The target is the transcription factor Pcc1 from Ascoidea rubescens DSM 1968, possibly a single domain of it: MSFTSSLTLNIPFQLQNQASIALKTLSVDPILRPDDAKVSYLISYISNCHYLHIDLYAISDRVLRVLANNIIASLKTIVECFDEF

The starting binder is an antibody Fv: VH: DVQLQESGPSLVKPSQTLSLTCSVTGDSIEHGHWSWIRKFPGNRLEYMGYVNSNGGTLYNPSLKSRISITRDTSKNQYYLDLNSVTTEDTATYYCANFNLDYWGQGTLVTVSA VL: DIVLTQSPATLSVTPGNSVSLSCRASQSVDVLLHWYQQKSHESPRLLIKYADVRMSGIPSRFSGSGSGTDFTLSINSVETEDFGMYFCQQGSTDIFTFGGGTKLEIK

Co-folded model of the target and the binder:
């Protein structure tokens, strides 16, 4: 299968555990239609900042946009939890 | 549904270059990160590095400039070259996807005069 | 580099009994600790991701726990198919590292 649309999100976090928890939280949900999209996650430490890198691949720009919006919505929820604690 | 298979010589002489091919089916190597791992006698595993969707690479510093990981997207294959090998490079070599949930069968490479 | 120390090196168990395998990291890997099984003449099989998430198809007798530096893989009621090597792996740094392994063998 060939994914013709792609996007990378680079999300900065102050603390390593914030990036790790975000990664785990996003990763435990299975891709609903794996023939249509693929997601991969990577953590790095660059210039005193912890990044969560999210690579998105999809069969179309429309599928990519839906996937990206879902991930961003989940990230907003996760980040709100960090502010509460 | 993703399958990986290593191929290449099983015997390499010291100072030569160890060259292996990973053939991938069920997924495109144009997407994501694609890894090489080796297992030494005595069950020690070492992550060697990866090649990513842009052809970029990340290598284990323990291998310094001896390692090269390349790809050919038209064949859906990626490659390991390890230069200037010694007997300490004798190991079973695996290719795997980045999440390490799909592994090849492994190929034993012996470095011996 | 993050060193993962697995203990014990060898664990002998009678089938039906329960066991725990330990993995200790030299510095925090938070929840980015994964467990693999490798049987003779096979490739590693991913059992547990992110310390405690069991992969699809892995029997419920396998479970993982821990965070930070101390991690445990538990196998309740070991079956004969479970004997082999078990490795932990950390994913918190650019270059992954593996533990030295625990051999699970029949007593």
């Amino acid at each position: 299968m060939s994914f013709t649309s792609s996007l990378t999100l680079n999300i900065p976090f102050q603390l390593q555990n914030q990036a790790s928890i975000a990664l785990k939280t996003l990763s435990v949900d299975p891709i609903l239609r794996p023939d249509d999209a693929k997601v991969s996650y990577l953590i790095s430490y660059i210039s005193n900042c912890h990044y969560l890198h999210i690579d998105l691949y999809a069969i179309s720009d429309r599928v990519l946009r839906v996937l990206a919006n879902n991930i961003i919505a989940s990230l907003k929820t996760i980040v709100e939890c960090f502010d509460e604690f | 549904d993703v399958q990986l298979q290593e191929s290449g010589p099983s015997l390499v002489k010291p100072s030569q270059t160890l060259s292996l091919t990973c053939s991938v089916t069920g997924d495109s190597i144009e997407h994501g990160h694609w890894s090489w791992i080796r297992k030494f006698p005595g069950n020690r595993l070492e992550y060697m590095g990866y090649v990513n969707s842009n052809g970029g690479t990340l290598y284990n510093p323990s291998l310094k400039s001896r390692i090269s990981i390349t790809r050919d997207t038209s064949k859906n294959q990626y490659y390991l070259d390890l230069n200037s090998v010694t007997t300490e490079d004798t190991a079973t070599y695996y290719c795997a996807n980045f999440n390490l949930d799909y592994w090849g069968q492994g190929t034993l490479v012996t470095v011996s005069a | 580099d993050i060193v993962l120390t697995q203990s014990p090196a060898t664990l002998s168990v009678t089938p039906g009994n329960s066991v725990s395998l330990s993995c200790r990291a030299s510095q925090s890997v938070d929840v980015l600790l994964h467990w693999y099984q490798q049987k003779s003449h096979e490739s590693p099989r991913l059992l547990i991701k992110y310390a405690d998430v069991r992969m699809s198809g892995i029997p419920s007798r396998f479970s993982g726990s821990g965070s930070g530096t101390d991690f445990t893989l538990s196998i309740n009621s070991v079956e004969t198919e479970d004997f082999g090597m078990y490795f932990c792996q950390q994913g918190s740094t650019d270059i992954f590292t593996f533990g030295g392994g625990t051999k699970l063998e029949i007593k």

Heavy- and light-chain residues carry the prefixes H: and L:, and target residues carry none. Numbering runs sequentially along each chain, without an antibody scheme. All structures and binding effects here are computed, not measured.

The site has two main parts. A helical stretch from Gln16 to Val28, including Ser20, Leu23 and Lys24, faces the light chain. A strand surface bearing Lys38, Ser40, Leu42, Asp55 and Tyr57 faces the heavy chain, with the loop residues Ser2 and Phe3 alongside. Each trial edits the template, meaning the best design so far, and is compared with it.

## Trial 1

The edits are H:D27S and H:S28G: predicted binding worsens sharply. In CDR-H1, H:Asp27 forms a salt bridge with Lys38, while H:Ser28 only grazes Met1 and Lys38. The variant cannot be placed reliably on the target. Losing the charge pair is a plausible cause, though glycine may also loosen the loop.

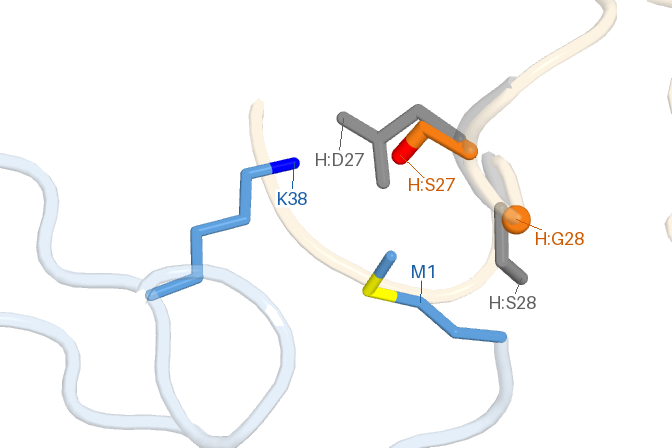
H:D27S and H:S28G overlaid on the template's pose near Met1 and Lys38, with old side chains gray, new ones orange and target residues blue. Here and below, any dashes link polar atoms that lie close in one sampled model; only those that persist from model to model count as bonds in the text.

## Trial 2

For binding to the target, H:F98E with L:D30E is predicted to be detrimental. H:Phe98 in CDR-H3 rests against Leu42, whereas glutamate hydrogen-bonds to Ser40 instead. In CDR-L1, L:Glu30 keeps the aspartate's contacts with Asn17 and Ser20 and also reaches Gln16. The new contacts may not repay the cost of shielding a charge from water, but neither edit is tested alone.

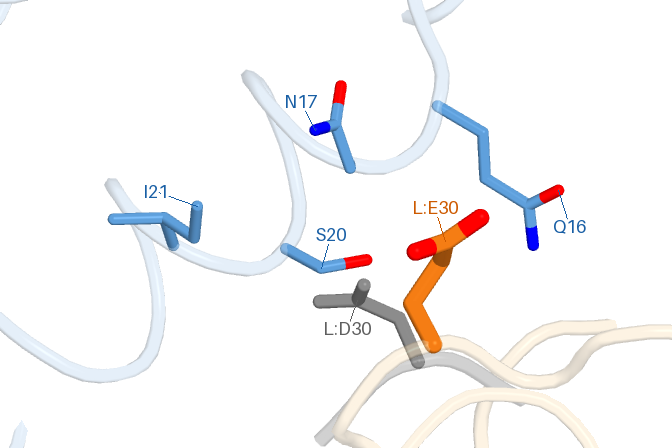
L:D30E beside Gln16, Asn17, Ser20 and Ile21.

## Trial 3

Carrying H:F98V, L:V31L and L:Y50K, the binder is predicted to bind far worse than the template. L:Tyr50 in CDR-L2 lies along Leu23, Lys24 and Ser27, hydrogen-bonding to the latter two. L:Val31 meets Ser20 and Lys24, and H:Phe98 meets Leu42. The variant's placement is uncertain, but replacing an aromatic ring with a positive charge beside Lys24 is a likely liability.

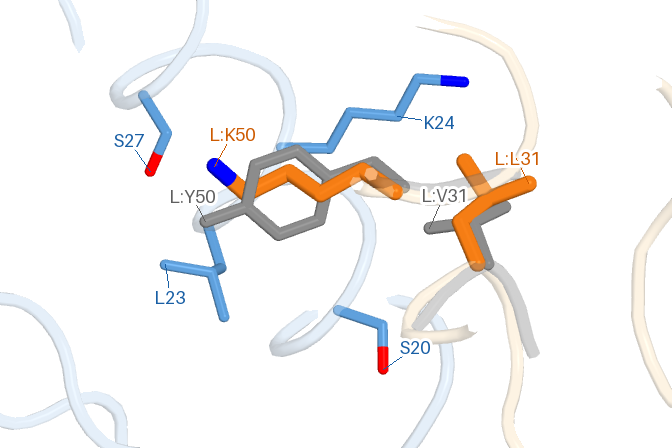
L:Y50K and L:V31L overlaid on the template's pose, with Ser20, Leu23, Lys24 and Ser27.

## Trial 4

Given H:H33T and L:L32V, binding is expected to be greatly diminished. H:His33 sits at the fringe of Leu42 and Asp55, and L:Leu32 fits against Ser20 and Leu23. No dependable complex emerges. Both replacements are shorter and beta-branched, so they may leave gaps on both parts of the site.

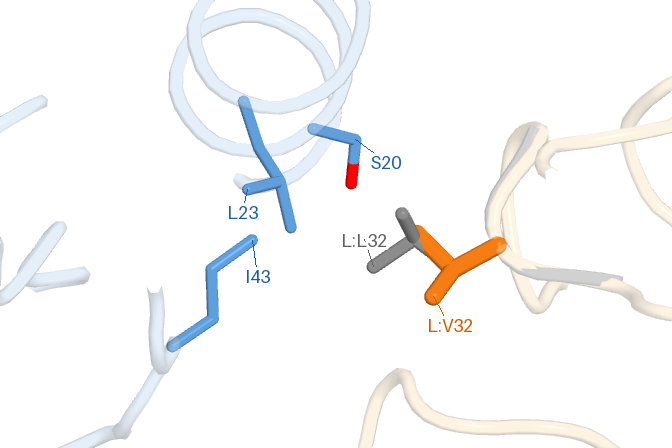
L:L32V overlaid on the template's pose, with Ser20, Leu23 and Ile43.

## Trial 5

Here the edits are H:Y50K and L:D94Y: computed binding falls steeply. H:Tyr50 in CDR-H2 only brushes Leu42, as L:Asp94 in CDR-L3 does Ile43 and Ser44. The variant has no well-defined position on the target, and such faint contacts do not explain so large a loss.

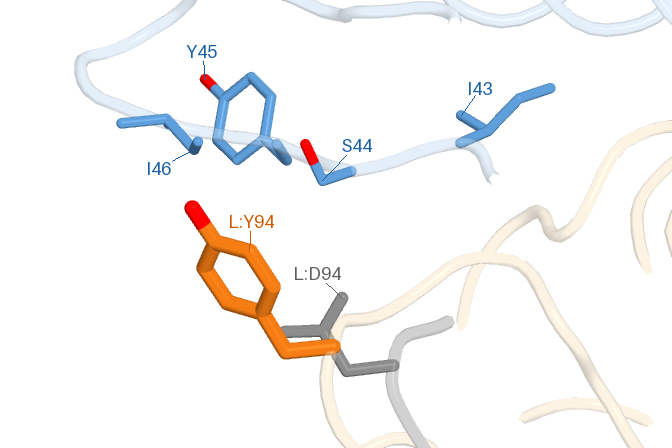
L:D94Y near Ile43, Ser44, Tyr45 and Ile46.

## Trial 6

For target binding, L:S92I is modelled as beneficial. L:Ser92 scarcely reaches Gln16, while isoleucine settles against it. Nearby, L:Asp30 gains hydrogen bonds to Gln16 and Ser20. The larger nonpolar side chain probably fills space beside the helix and steadies these polar contacts. L:S92I joins the template.

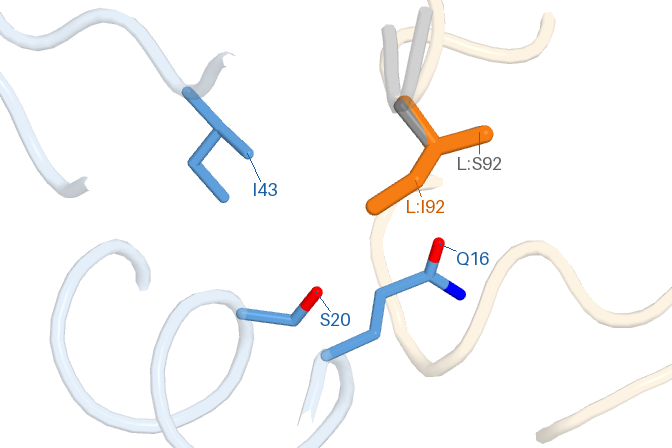
L:S92I with Gln16, Ser20 and Ile43.

## Trial 7

With H:D27G, L:D30S and L:Y50E, the binder is expected to bind much more weakly than the template. The edits remove the salt-bridge partner of Lys38, the carboxylate that bonds to Gln16 and Ser20, and the ring lying along the helix. No reliable arrangement is found, and the loss cannot be divided among the three.

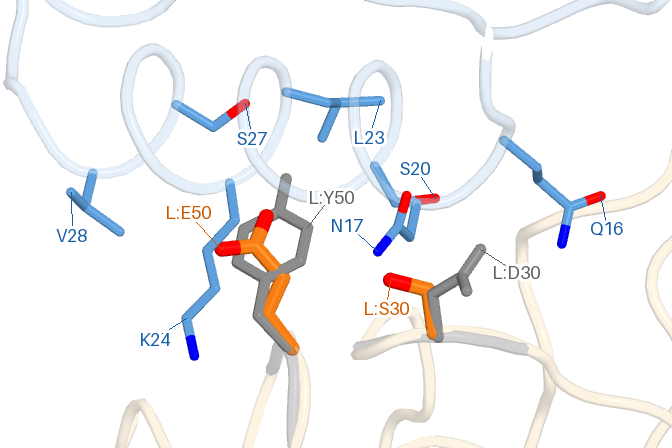
L:Y50E and L:D30S overlaid on the template's pose, with helix residues including Gln16, Ser20, Lys24 and Ser27.

## Trial 8

Predicted binding of the H:H33T, L:D30L variant trails the template's by a wide margin. H:His33 now leans on Leu42 in the template, a contact threonine may be too short to keep. Leucine cannot reproduce the side-chain hydrogen bonds of L:Asp30 to Gln16 and Ser20. Either could matter, but the variant's geometry is too uncertain to tell.

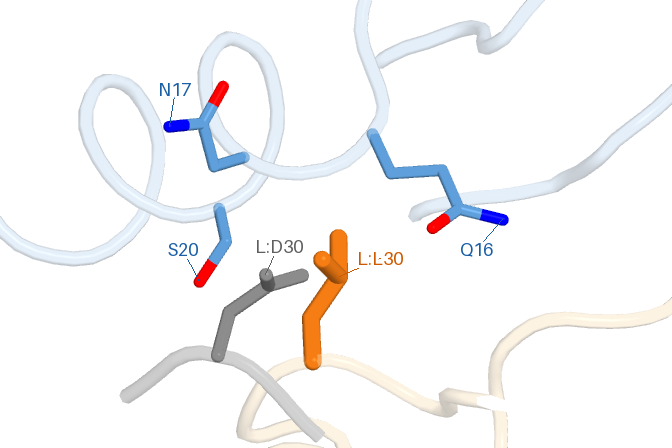
L:D30L beside Gln16, Asn17 and Ser20.

## Trial 9

Given H:G32A and H:H33R, binding is expected to improve. Arginine keeps the histidine's contact with Leu42 and adds a salt bridge to Asp55 and a hydrogen bond to Ser40. Its long aliphatic stem and charged tip seem well suited to a leucine next to an acid.

H:Ala32 has no persistent contact where glycine skimmed Lys38, Ser40 and Tyr57, and H:His31 loses its contacts with Ser2 and Lys38. Arginine is the likelier source of the gain, although it is not isolated. Both edits enter the template.

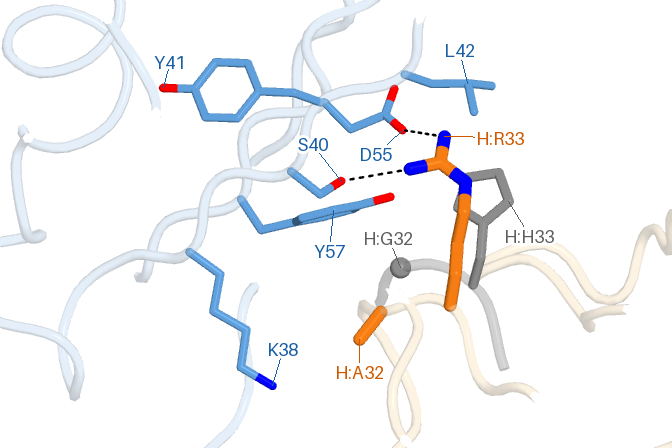
H:H33R and H:G32A with strand residues including Ser40, Leu42, Asp55 and Tyr57.

## Trial 10

The edits are H:H31Y, H:D101V and L:D94E: modelled binding worsens greatly. H:Tyr31 retains the histidine's contacts with Phe3 and Tyr57 and adds a hydrogen bond to the Phe3 backbone. L:Glu94 stays marginal near Ile43 and Ser44, and L:Tyr50 picks up contact with Leu23. None of this explains the loss. Neither H:Asp101 nor its replacement steadily touches the target, so any effect there is probably indirect, perhaps through the shape of CDR-H3.

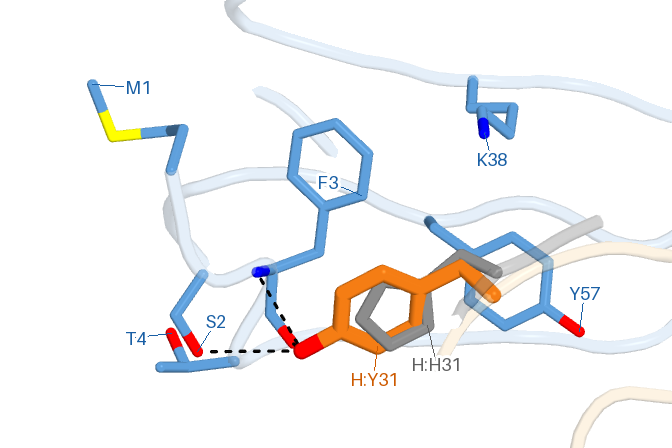
H:H31Y with Ser2, Phe3, Lys38 and Tyr57 among the surrounding target residues.

## Trial 11

For binding, the combination of H:H31Y, H:D101V and L:V31E is predicted to be strongly detrimental. In the template, H:His31 touches Phe3 and Tyr57, and L:Val31 lies against Lys24. Glutamate could in principle pair with that lysine, but no trustworthy complex is obtained. H:D101V is again a suspect, though again not the only change.

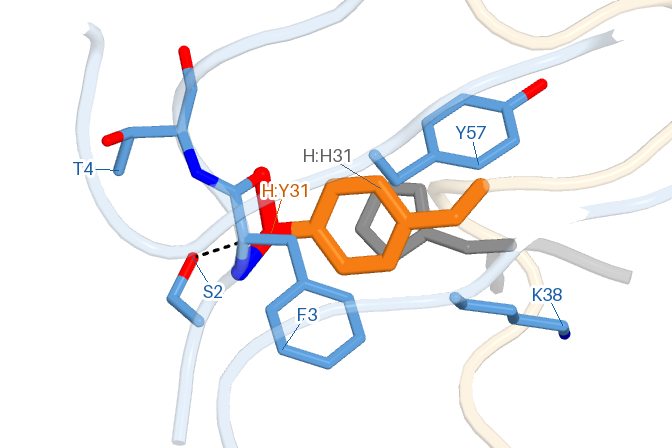
H:H31Y near Ser2, Phe3, Thr4, Lys38 and Tyr57.

## Trial 12

Carrying H:H31V and L:V31S, the binder is computed to bind worse than the template. H:Val31 still meets Phe3 and Tyr57 and adds Lys38, and L:Ser31 still meets Lys24. Elsewhere, contacts with Tyr57 and Gln16 are gained, but L:Val53 loses Val28. The smaller side chains may bury less surface, although the contacts give no clear explanation.

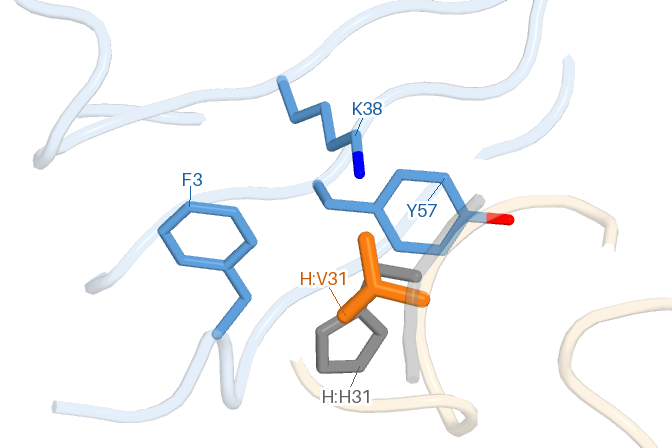
H:H31V with Phe3, Lys38 and Tyr57.

## Trial 13

Given H:H31Y, H:N99P and L:D94E, the expected binding is improved. H:Tyr31 again adds a hydrogen bond to the Phe3 backbone while touching Phe3 and Tyr57. L:Glu94 reaches Leu42, where aspartate only grazed Ile43, and L:Ser28 gains a backbone hydrogen bond to Gln16. Neither H:Asn99 nor H:Pro99 holds a target contact.

This variant differs from that of trial 10 only in carrying H:N99P instead of H:D101V. Proline may favorably stiffen CDR-H3, H:Asp101 may support that loop, or both. All three edits pass into the template.

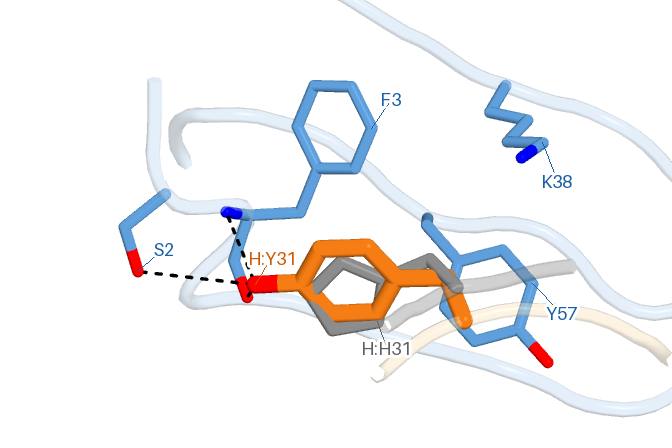
H:H31Y beside Ser2, Phe3, Lys38 and Tyr57.

## Trial 14

Predicted binding of the H:E30A, H:F98H variant surpasses that of the template. Neither H:Glu30 nor H:Ala30 engages the target steadily, and H:His98 only skims Tyr41 and Leu42, where phenylalanine sat against Leu42. The contacts do not account for the gain. Both edits are carried forward.

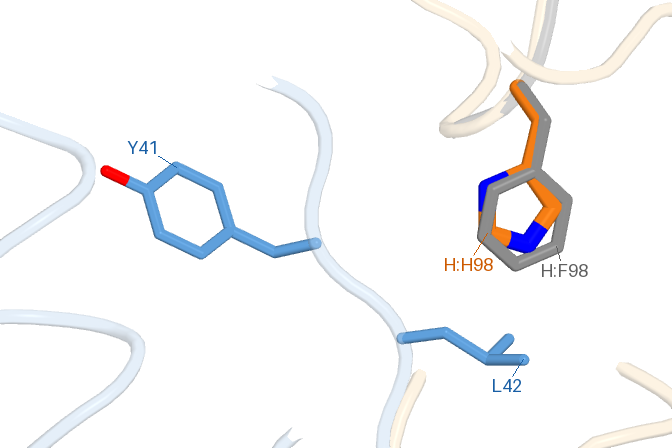
H:F98H near Tyr41 and Leu42.

## Trial 15

This time the edits are L:S28D, L:D52H and L:E94D: predicted binding drops sharply. In the template, L:Ser28 has a backbone hydrogen bond with Gln16, L:Asp52 forms a salt bridge with Lys24, and L:Glu94 lightly touches Leu42, Ile43 and Ser44. The variant cannot be positioned with confidence. Losing the acid opposite Lys24 is the most direct explanation, though the other edits may contribute.

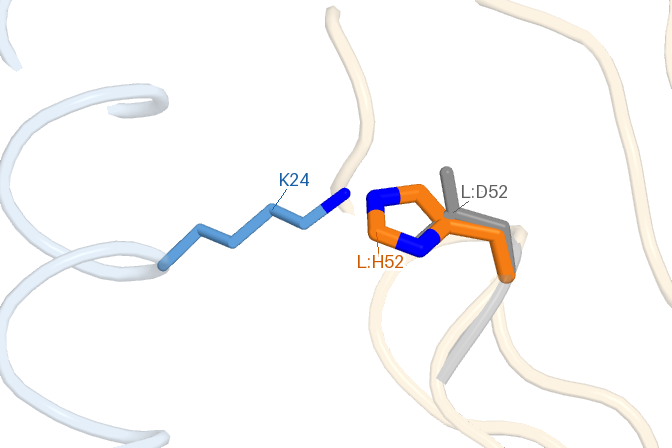
L:D52H overlaid on the template's pose beside Lys24.

## Trial 16

For binding to the target, H:W34D with L:I92S is modelled as detrimental. Back as serine, L:92 gives up Gln16 and only brushes Ile43, consistent with trial 6. H:Trp34 hardly touches Lys38, and aspartate makes no lasting contact, but replacing a large aromatic with a charge may disturb the heavy chain's own packing. H:Ala32 loses a backbone hydrogen bond to Tyr57, and added contacts from H:Tyr31 and L:Tyr50 apparently do not compensate.

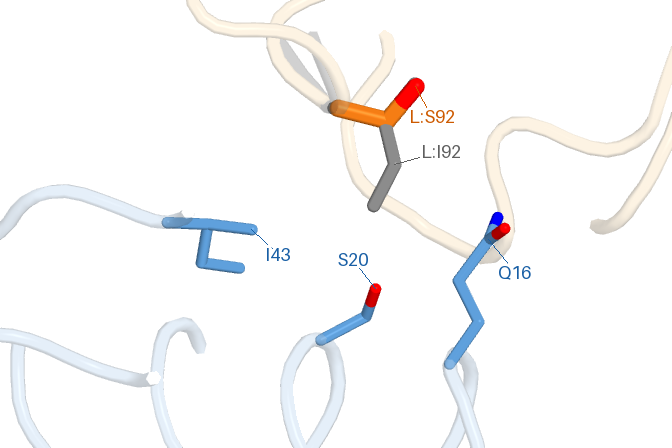
L:I92S with Gln16, Ser20 and Ile43.

## The best design

The template left by trial 14 is the best overall, with a confidently modelled interface and far better predicted binding than the start. It carries H:E30A, H:H31Y, H:G32A, H:H33R, H:F98H, H:N99P, L:S92I and L:D94E.

Its sequence is: VH: DVQLQESGPSLVKPSQTLSLTCSVTGDSIAYARWSWIRKFPGNRLEYMGYVNSNGGTLYNPSLKSRISITRDTSKNQYYLDLNSVTTEDTATYYCANHPLDYWGQGTLVTVSA VL: DIVLTQSPATLSVTPGNSVSLSCRASQSVDVLLHWYQQKSHESPRLLIKYADVRMSGIPSRFSGSGSGTDFTLSINSVETEDFGMYFCQQGITEIFTFGGGTKLEIK

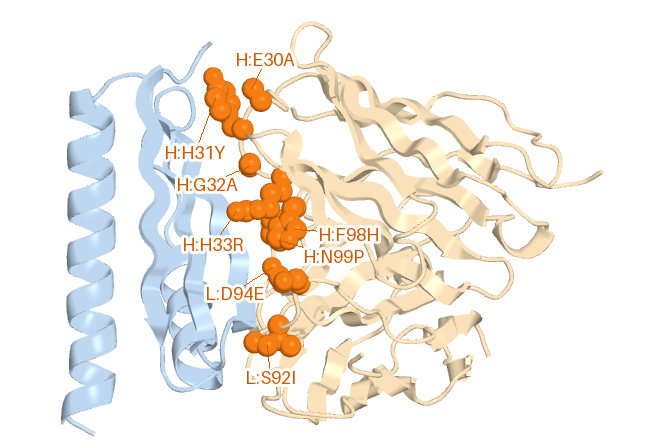
The whole final complex, with the target pale blue, the binder pale orange and side chains that differ from the start as orange spheres.

## What this target wants

Along the helix, the predictions favor nonpolar contact backed by well-placed acids. Isoleucine at L:92 against Gln16 is the only gain traced to a single edit. L:Asp30 hydrogen-bonds to Gln16 and Ser20, L:Asp52 pairs with Lys24, and the aromatic L:Tyr50 covers Lys24, Ser27 and Val28. The aliphatic L:Val31, L:Leu32 and L:Val53 complete this face.

On the strands, they favor complementary charges: an acid at H:27 for Lys38, and a long basic side chain at H:33 that lies against Leu42 and reaches Asp55. The best design also places an aromatic hydrogen-bond donor at H:31 against Phe3 and Tyr57, with the small H:Ala32 and H:Ser53 bonding to Tyr57. In CDR-H3, the favored combination is H:His98, H:Pro99 and H:Asp101, despite little direct contact.

The predictions argue against removing the acids opposite Lys38 and Lys24, putting a charge at L:50, replacing L:Asp30, shortening L:Leu32, or placing threonine at H:33 or valine at H:101. These cautions all come from combined edits, so each is less certain for any one position.